# Fitting an antibody to maleylacetoacetate isomerase

This site on maleylacetoacetate isomerase posed a mixed chemical problem. Its helices and loops presented charged groups beside nonpolar surfaces, so a binder had to cover the greasy parts without stranding the polar ones. Structures and binding effects here are a model's presumably reasonable guesses, not measurements.

Target sequence: MRLYSYWRSTTSYRVRIALHLKGLAYEPVPINLVEGAQKAPEYAALNPGQGVPTLVLDDGTILTQSMAILEWLEESYPDPALLPTDAAQRAKVRAAALTIAEDVHPVNNLRVIARLKSMGHSQEEAVSWMNDWMLRGFTAFEQLIAPGTAYCFGDTPSLADLCLVPQLYNAHRWGCDLSALARLTEIEALCLRHPAFAAARPENQPEAK

Starting antibody Fv: VH: EVKLVESEGGLVQPGSSMKFSCTASGFTINDDDMAWVRQVPGKGLEWVANIDFLGLFIDYLDSLKSRFIISRDNAKNILYLQMSSLKSEDTATYYCARREWYNTLDYWGQGTTLTVSS VL: DIVMTQSQKFMSTSVGDRVSVTCKASQNIKFMVAWYQQKPGQSPKALIYSAVIHQSGVPDRFTGSGSGTDFTLTINNVQSEDLAYFCQQAVKRTVTFGGGTKLEIK

A model of the two together, with the target as the first chain:
């Protein structure tokens, strides 16, 4: 399998964690978003949304959207499980994951922040925007996850953990005050020591050096 | 070889201005958050400023924000520190650094010395 | 703001010893600490982030520990030159360092 990714991309990070958790080999293919490589015609042919990640399977099948890729990996390689077997419990794990993927990540995209600044808003106002949306989403996320478990929903990482940790990486980078979110930062600390999360870290990717 | 190299330092008088550049070689800084840190000889480290990879978020040590300007030119692969109204207490070795994972300064330049003296 | 205090400015030790460098934060910062080493005439090097996690290429003889307000860098098998160690709070984008601890090697 080939993974077209950008090393700092939180959505690429989600997929790298899953590949390492499931013990799946992949060839990383760097797409430098700062240089606009996602807009090249040959890449747009693979991913019409001109984003990362894109997973190309050994048979040539092309998968786009990090959440769709994660669901396909779970269906195709169910062990170790990222989702429980019960349909309602699967929906609860997905709801936590999607709080990050739908409600937080899209409104904290740097293109949104650049637009706010081009409309005349200050750095202080842009930081407030990022913090408000991240803290609202993290607060909801903390209430959606299982109480008292080591990871979001148990003793092993779930789909929710795979979305949380990359978003917390982004939150730290932009100075979000996480002091009220003790449960999430405890889960983060545990995930960072996990071999799969360590292997997937942005700074451990070949193009980061 | 991957390197961050600060421009040549010097001796200047109080009230002067100076501009340091930091040039990356062996890699590009266009997707890195960057910082300046200074160190008075025999003393600790003092963070000066940071800038994100797009130049959207810039922070300064409060005491320096009226006199120091951090900037970057990603096309030339250079980070800058413009210093004005220099004082004797600005005498230090200045380092550029990459700011990465969990706000850690994971890669540092070689350092350049500024001396501000009558 | 968050003040990082390294109460021991100097520590006497010998080559091969085990030493512990301490750092105290003025408020609870959970695991958000980094540690740096500076050798004479060199720029700082990052050793540890998130209180316990090694930077790439850092030897196992360095161990980070602690959480909350009290953090420790443990150095096993101390090496033969004077070395300085600094902690850093990593909670905020505006970085603050501890005052540093220098090892004086006998």
């Amino acid at each position: 399998m080939r993974l077209y990714s950008y090393w700092r991309s939180t959505t690429s990070y989600r997929v790298r964690i899953a590949l390492h958790l499931k013990g799946l080999a992949y060839e990383p293919v760097p797409i430098n978003l700062v240089e606009g490589a996602q807009k090249a015609p040959e890449y747009a042919a693979l991913n019409p949304g001109q984003g990362v990640p894109t997973l190309v399977l050994d048979d040539g099948t092309i998968l786009t959207q990090s959440m769709a890729i994660l669901e396909w990996l779970e269906e195709s390689y169910p062990d170790p499980a990222l989702l429980p077997t019960d349909a309602a419990q699967r929906a609860k794990v997905r709801a936590a994951a999607l709080t990050i993927a739908e409600d937080v990540h899209p409104v904290n995209n740097l293109r949104v922040i650049a637009r706010l600044k081009s409309m005349g808003h200050s750095q202080e106002e842009a930081v407030s925007w990022m913090n408000d949306w991240m803290l609202r989403g993290f607060t909801a996320f903390e209430q959606l996850i299982a109480p008292g478990t080591a990871y979001c929903f148990g003793d092993t990482p779930s789909l929710a953990d795979l979305c949380l940790v990359p978003q917390l990486y982004n939150a730290h980078r932009w100075g979000c005050d996480l002091s009220a979110l003790a449960r999430l930062t405890e889960i983060e600390a545990l995930c960072l020591r996990h071999p799969a999360f360590a292997a997937a870290r942005p700074e451990n990717q070949p193009e980061a050096k | 070889e991957v390197k961050l190299v600060e421009s040549e330092g010097g001796l200047v008088q109080p009230g002067s201005s100076m501009k340091f550049s930091c040039t990356a070689s062996g890699f590009t800084i266009n997707d890195d958050d960057m910082a300046w840190v200074r160190q008075v000889p025999g003393k600790g480290l003092e963070w000066v400023a940071n800038i994100d990879f797009l130049g959207l978020f810039i922070d300064y040590l409060d005491s320096l924000k009226s006199r120091f300007i951090i900037s970057r030119d990603n096309a030339k692969n250079i980070l800058y520190l413009q210093m004005s109204s220099l004082k004797s207490e600005d005498t230090a070795t200045y380092y550029c650094a990459r700011r990465e994972w969990y706000n850690t300064l994971d890669y540092w330049g070689q350092g350049t010395t500024l001396t501000v003296s009558s | 703001d968050i003040v990082m205090t390294q109460s021991q400015k100097f520590m006497s030790t010998s080559v091969g010893d085990r030493v512990s460098v301490t750092c105290k934060a003025s408020q609870n910062i959970k695991f958000m600490v980094a540690w740096y080493q500076q050798k004479p005439g060199q720029s700082p090097k990052a050793l540890i982030y998130s209180a316990v996690i090694h930077q790439s290429g850092v030897p196992d003889r360095f161990t980070g520990s602690g959480s909350g307000t009290d953090f420790t860098l443990t150095i096993n098998n101390v090496q033969s030159e004077d070395l300085a160690y600094f902690c850093q709070q990593a909670v905020k984008r505006t970085v603050t360092f501890g005052g540093g601890t220098k090892l004086e090697i006998k």

Numbering is sequential along each chain. Binder residues are marked VH or VL, and unmarked residues belong to the target. Each candidate was compared with the reference, the best design up to that point.

## Around CDR-H1 and CDR-H2

In silico, the VH D33E variant's affinity fell far below that of the starting design. VH Asp33, in CDR-H1, had formed a salt bridge with Arg173, whereas the candidate had no reliable placement. Glutamate kept the charge but added a methylene, suggesting that this pairing depended on reach.

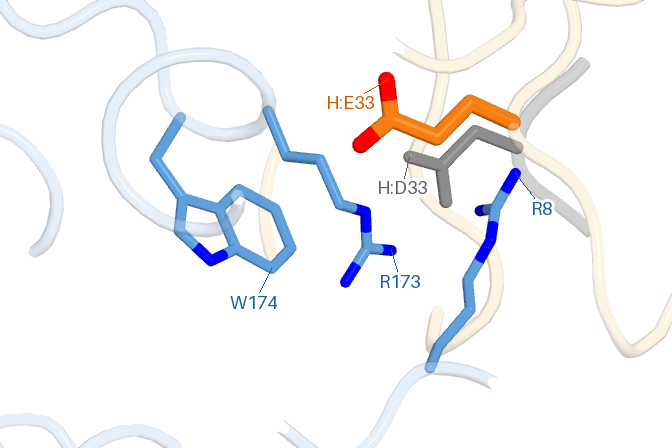
VH D33E near Arg8, Arg173 and Trp174, with the old side chain gray, the new one orange and target residues blue. Here and below, any dashes link polar atoms that lie close in one sampled model; a bond that most other predictions lack is treated as absent in the text.

Computationally, the binder carrying VH L56N bound much less favorably than the reference. In CDR-H2, VH Leu56 had rested against Ala114 and Lys117, with a backbone hydrogen bond to the latter. The candidate's position was uncertain, but a polar amide probably suited alanine's methyl group and lysine's hydrocarbon stem poorly.

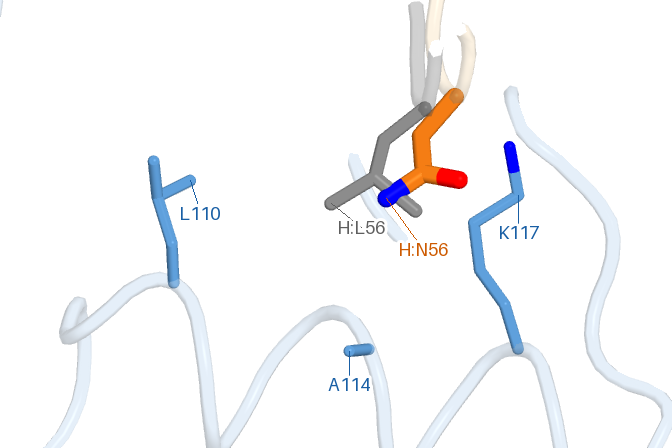
VH L56N, overlaid on the reference pose, near Leu110, Ala114 and Lys117.

The binder with VH D31R should bind far less avidly than the reference. VH Asp31, in CDR-H1, had hydrogen-bonded to Tyr6 and Trp7, made a backbone hydrogen bond with Arg8, and touched Val34. No dependable complex emerged with arginine, whose bulk and positive charge were plausibly unwelcome beside Arg8.

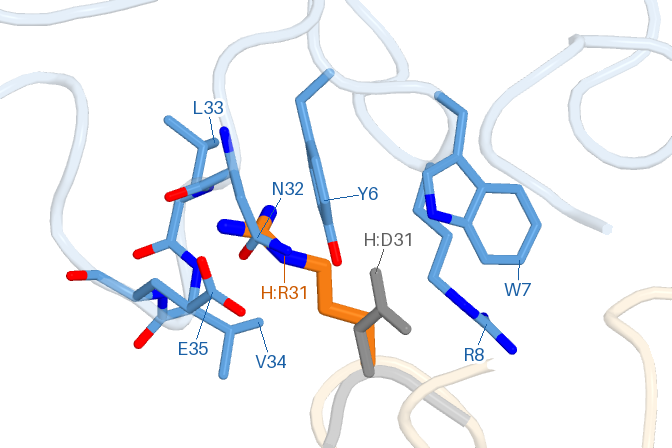
VH D31R, overlaid on the reference pose, near Tyr6, Trp7, Arg8 and Val34.

With VH D33N, predicted affinity dropped steeply, and the binding mode was unresolved. Asparagine had roughly aspartate's size but no charge to pair with Arg173. Together with the glutamate result, this implied a need for both negative charge and a short side chain.

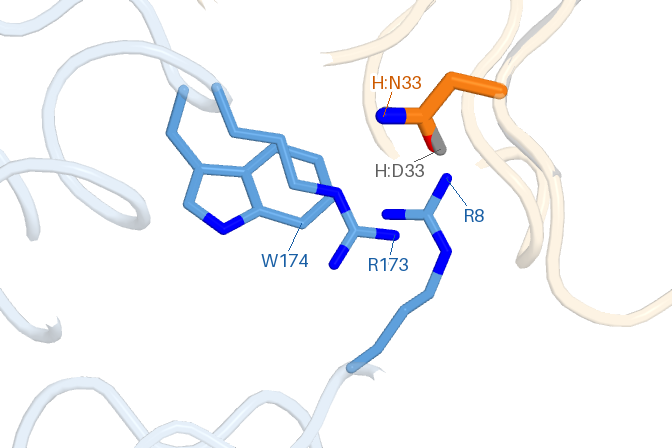
VH D33N, overlaid on the reference pose, near Arg8, Arg173 and Trp174.

The VH F57H candidate bound far more weakly than the reference in the calculations. VH Phe57 had nestled among Ile113, Gln123, Ala126, Val127, Met130 and Trp174. Histidine yielded no trustworthy arrangement, and its smaller, more polar ring was probably a poor filling for this largely hydrophobic patch.

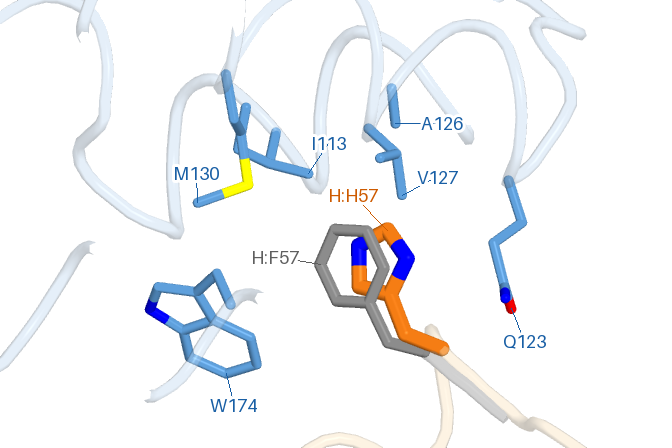
VH F57H, overlaid on the reference pose, near Ile113, Val127, Met130 and Trp174.

The binder with VH D31N/D33V/L54Y was expected to bind much less tightly. These swaps neutralized the acids facing Tyr6 and Arg173 and enlarged a CDR-H2 residue that had leaned on Leu110. The model could not place the candidate securely. Losing the Arg173 salt bridge might have sufficed, but the three effects were inseparable.

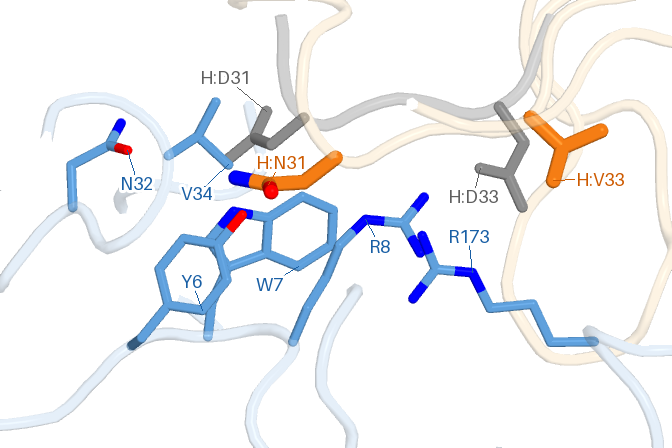
VH D31N and D33V, overlaid on the reference pose, near Tyr6, Trp7, Arg8 and Arg173.

Modelled affinity declined sharply with VH D31L/I58F and VL S50E together, and no clear docking emerged. Leucine could not reproduce the side-chain hydrogen bonds of VH Asp31. VH Ile58 had made a backbone hydrogen bond with Gln123, while VL Ser50, in CDR-L2, had only grazed Leu192. No single swap could be blamed.

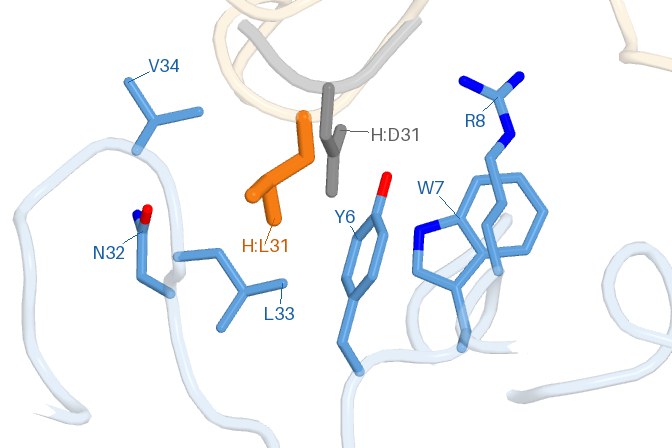
VH D31L near Tyr6, Trp7, Arg8 and Val34.

## Across the VH loops

Computationally, VH E100P compared very unfavorably with the reference. VH Glu100, in CDR-H3, had formed a salt bridge with Arg8, and the candidate lacked a convincing pose. Proline also constrains the backbone and has no amide hydrogen, so the cause may have been loop shape rather than lost charge.

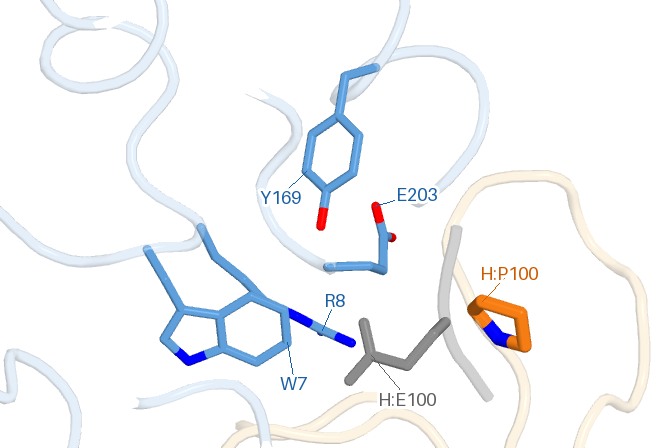
VH E100P near Trp7, Arg8, Tyr169 and Glu203.

The VH L56S binder should hold the target far more loosely than the reference. Serine offered little surface to replace leucine's packing against Ala114 and Lys117, and the fit was again uncertain. Both polar replacements thus pointed to a need for nonpolar bulk here.

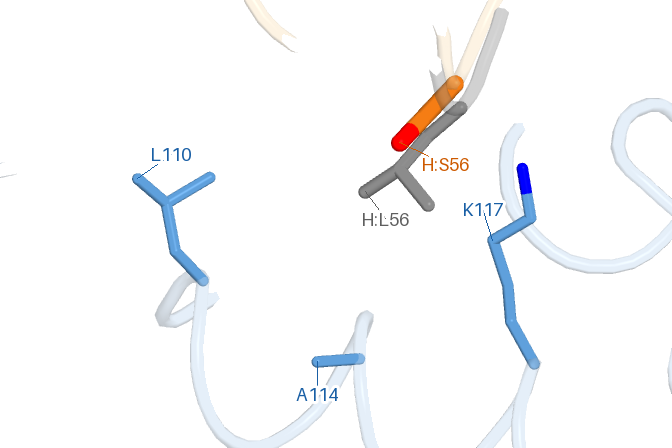
VH L56S near Leu110, Ala114 and Lys117.

In silico, affinity declined with VH F53W. In CDR-H2, VH Phe53 had touched Val34, Leu110 and Arg173. Tryptophan kept the two aliphatic partners but lost the arginine, perhaps because its larger ring could not lie the same way.

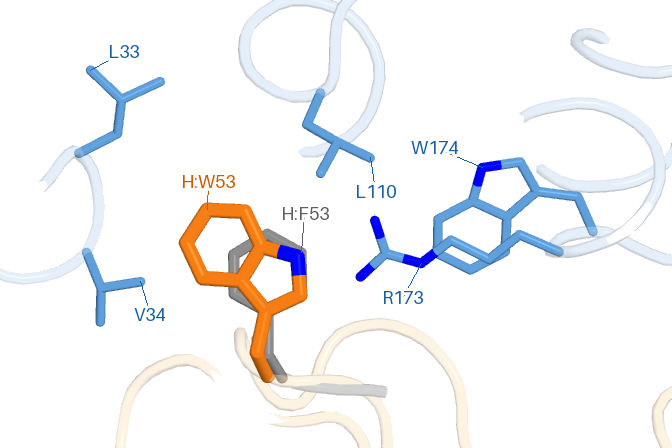
VH F53W near Val34, Leu110 and Arg173.

The VH D31E candidate was computed to bind more favorably and became the reference. Glutamate retained the hydrogen bonds with Tyr6, Trp7 and Arg8 and added one to Asn32, though it no longer packed against Trp7. Elsewhere, VL Phe31 gained contact with Leu192. The longer acid apparently reached further along the target loop while preserving the charge.

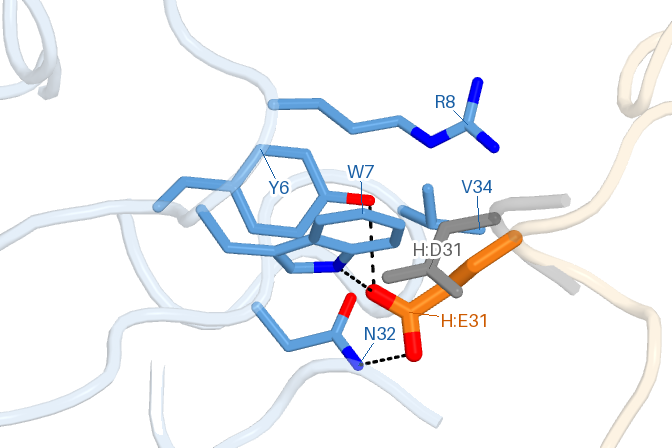
VH D31E near Tyr6, Trp7, Arg8 and Asn32.

## The VL loops and CDR-H3

The binder with VL M32L should bind about as avidly as the new reference, and the swap was not kept. Both side chains at this CDR-L1 position lay against His172, suggesting that either medium-sized hydrophobic residue could serve. A new contact between VL Val52 and Arg193 brought no evident benefit.

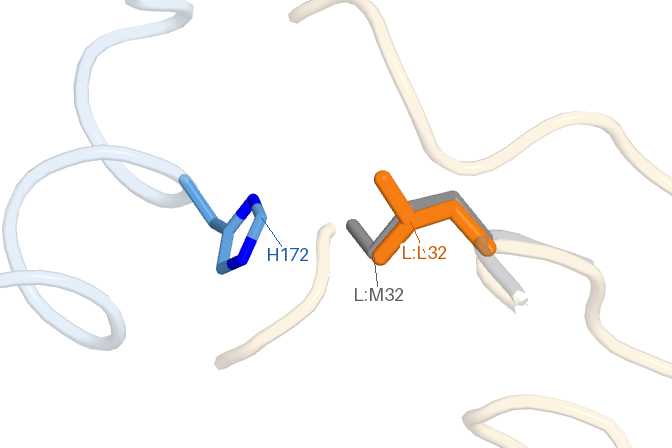
VL M32L beside His172.

Predicted affinity fell far below the reference with VH Y102R. In CDR-H3, VH Tyr102 had packed against His172 and Leu192 and hydrogen-bonded to Glu188. Arginine might in principle have paired with that acid, but no credible complex formed. The aromatic ring's packing was probably hard to replace.

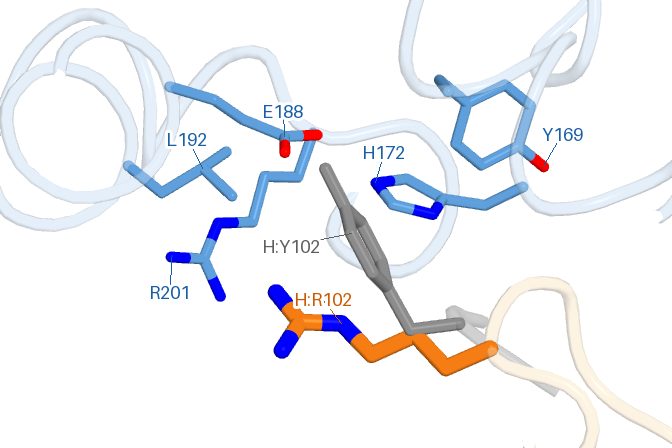
VH Y102R near Tyr169, His172, Glu188 and Leu192.

Computationally, VL V52F bound more strongly than the reference and was carried forward alongside VH D31E. VL Val52, in CDR-L2, had made no lasting contact, whereas phenylalanine reached Leu192 and Arg193. The larger ring likely helped by covering helical surface that valine could barely reach.

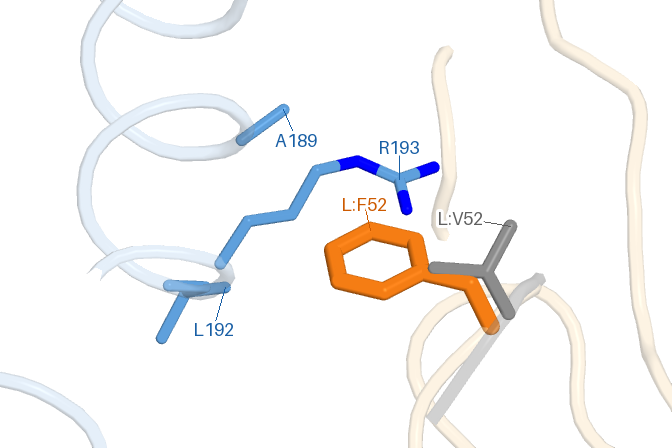
VL V52F near Ala189, Leu192 and Arg193.

The binder with VH F27Y/E100K/W101P was expected to bind more avidly and became the reference. VH Tyr27, in CDR-H1, only brushed Lys209, as phenylalanine had. VH Lys100 exchanged the Arg8 salt bridge for a hydrogen bond to Ala208's backbone. VH Pro101 kept tryptophan's contact with Tyr169, lost Trp7 and Pro202, and gained Glu203.

Meanwhile, VH Asn30 regained its hydrogen bond to Glu35, and VH Asp32 lost its own salt bridge with Arg8. Both Arg8 bridges therefore appeared dispensable in this combination. The contacts did not clearly explain the gain, and no swap could be credited alone.

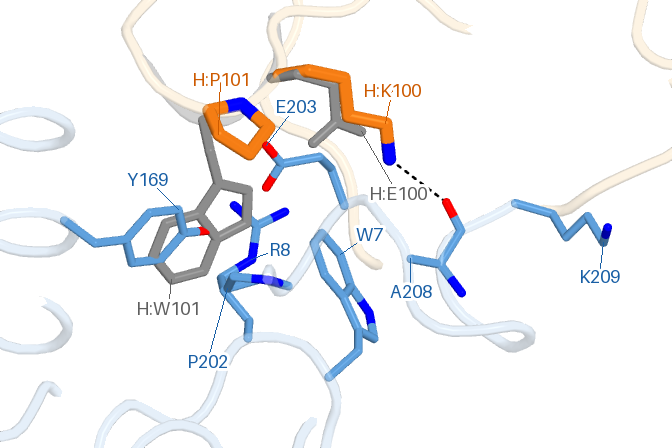
VH E100K and W101P near Arg8, Tyr169, Glu203 and Ala208.

## The whole interface

The best design combined VH F27Y/D31E/E100K/W101P with VL V52F. Its interface was modelled confidently, and its predicted binding far exceeded that of the start.

Final sequences: VH: EVKLVESEGGLVQPGSSMKFSCTASGYTINEDDMAWVRQVPGKGLEWVANIDFLGLFIDYLDSLKSRFIISRDNAKNILYLQMSSLKSEDTATYYCARRKPYNTLDYWGQGTTLTVSS VL: DIVMTQSQKFMSTSVGDRVSVTCKASQNIKFMVAWYQQKPGQSPKALIYSAFIHQSGVPDRFTGSGSGTDFTLTINNVQSEDLAYFCQQAVKRTVTFGGGTKLEIK

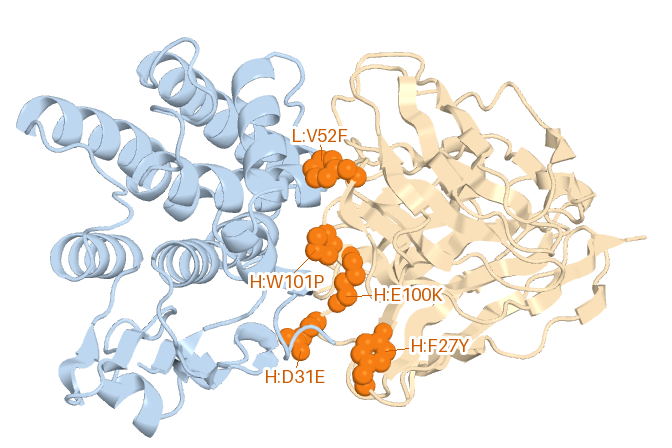
The final complex, with the target pale blue, the binder pale orange and the changed side chains as orange spheres.

The predictions favored two acids of different lengths: aspartate at VH 33 for Arg173, and glutamate at VH 31 for the Tyr6 to Arg8 loop. Nonpolar packing called for phenylalanine at VH 53 against Val34, Leu110 and Arg173, leucine at VH 56 against Ala114 and Lys117, and phenylalanine at VH 57 in the patch around Met130. Near Leu192, the model preferred tyrosine at VH 102 and phenylalanine at VL 52, while VL 32 accepted methionine or leucine. Lysine and proline at VH 100 and 101 were supported only together with VH Tyr27.

The predictions argued against lengthening or neutralizing VH Asp33, arginine at VH 31 or 102, more polar residues at VH 56 or 57, tryptophan at VH 53, and proline at VH 100.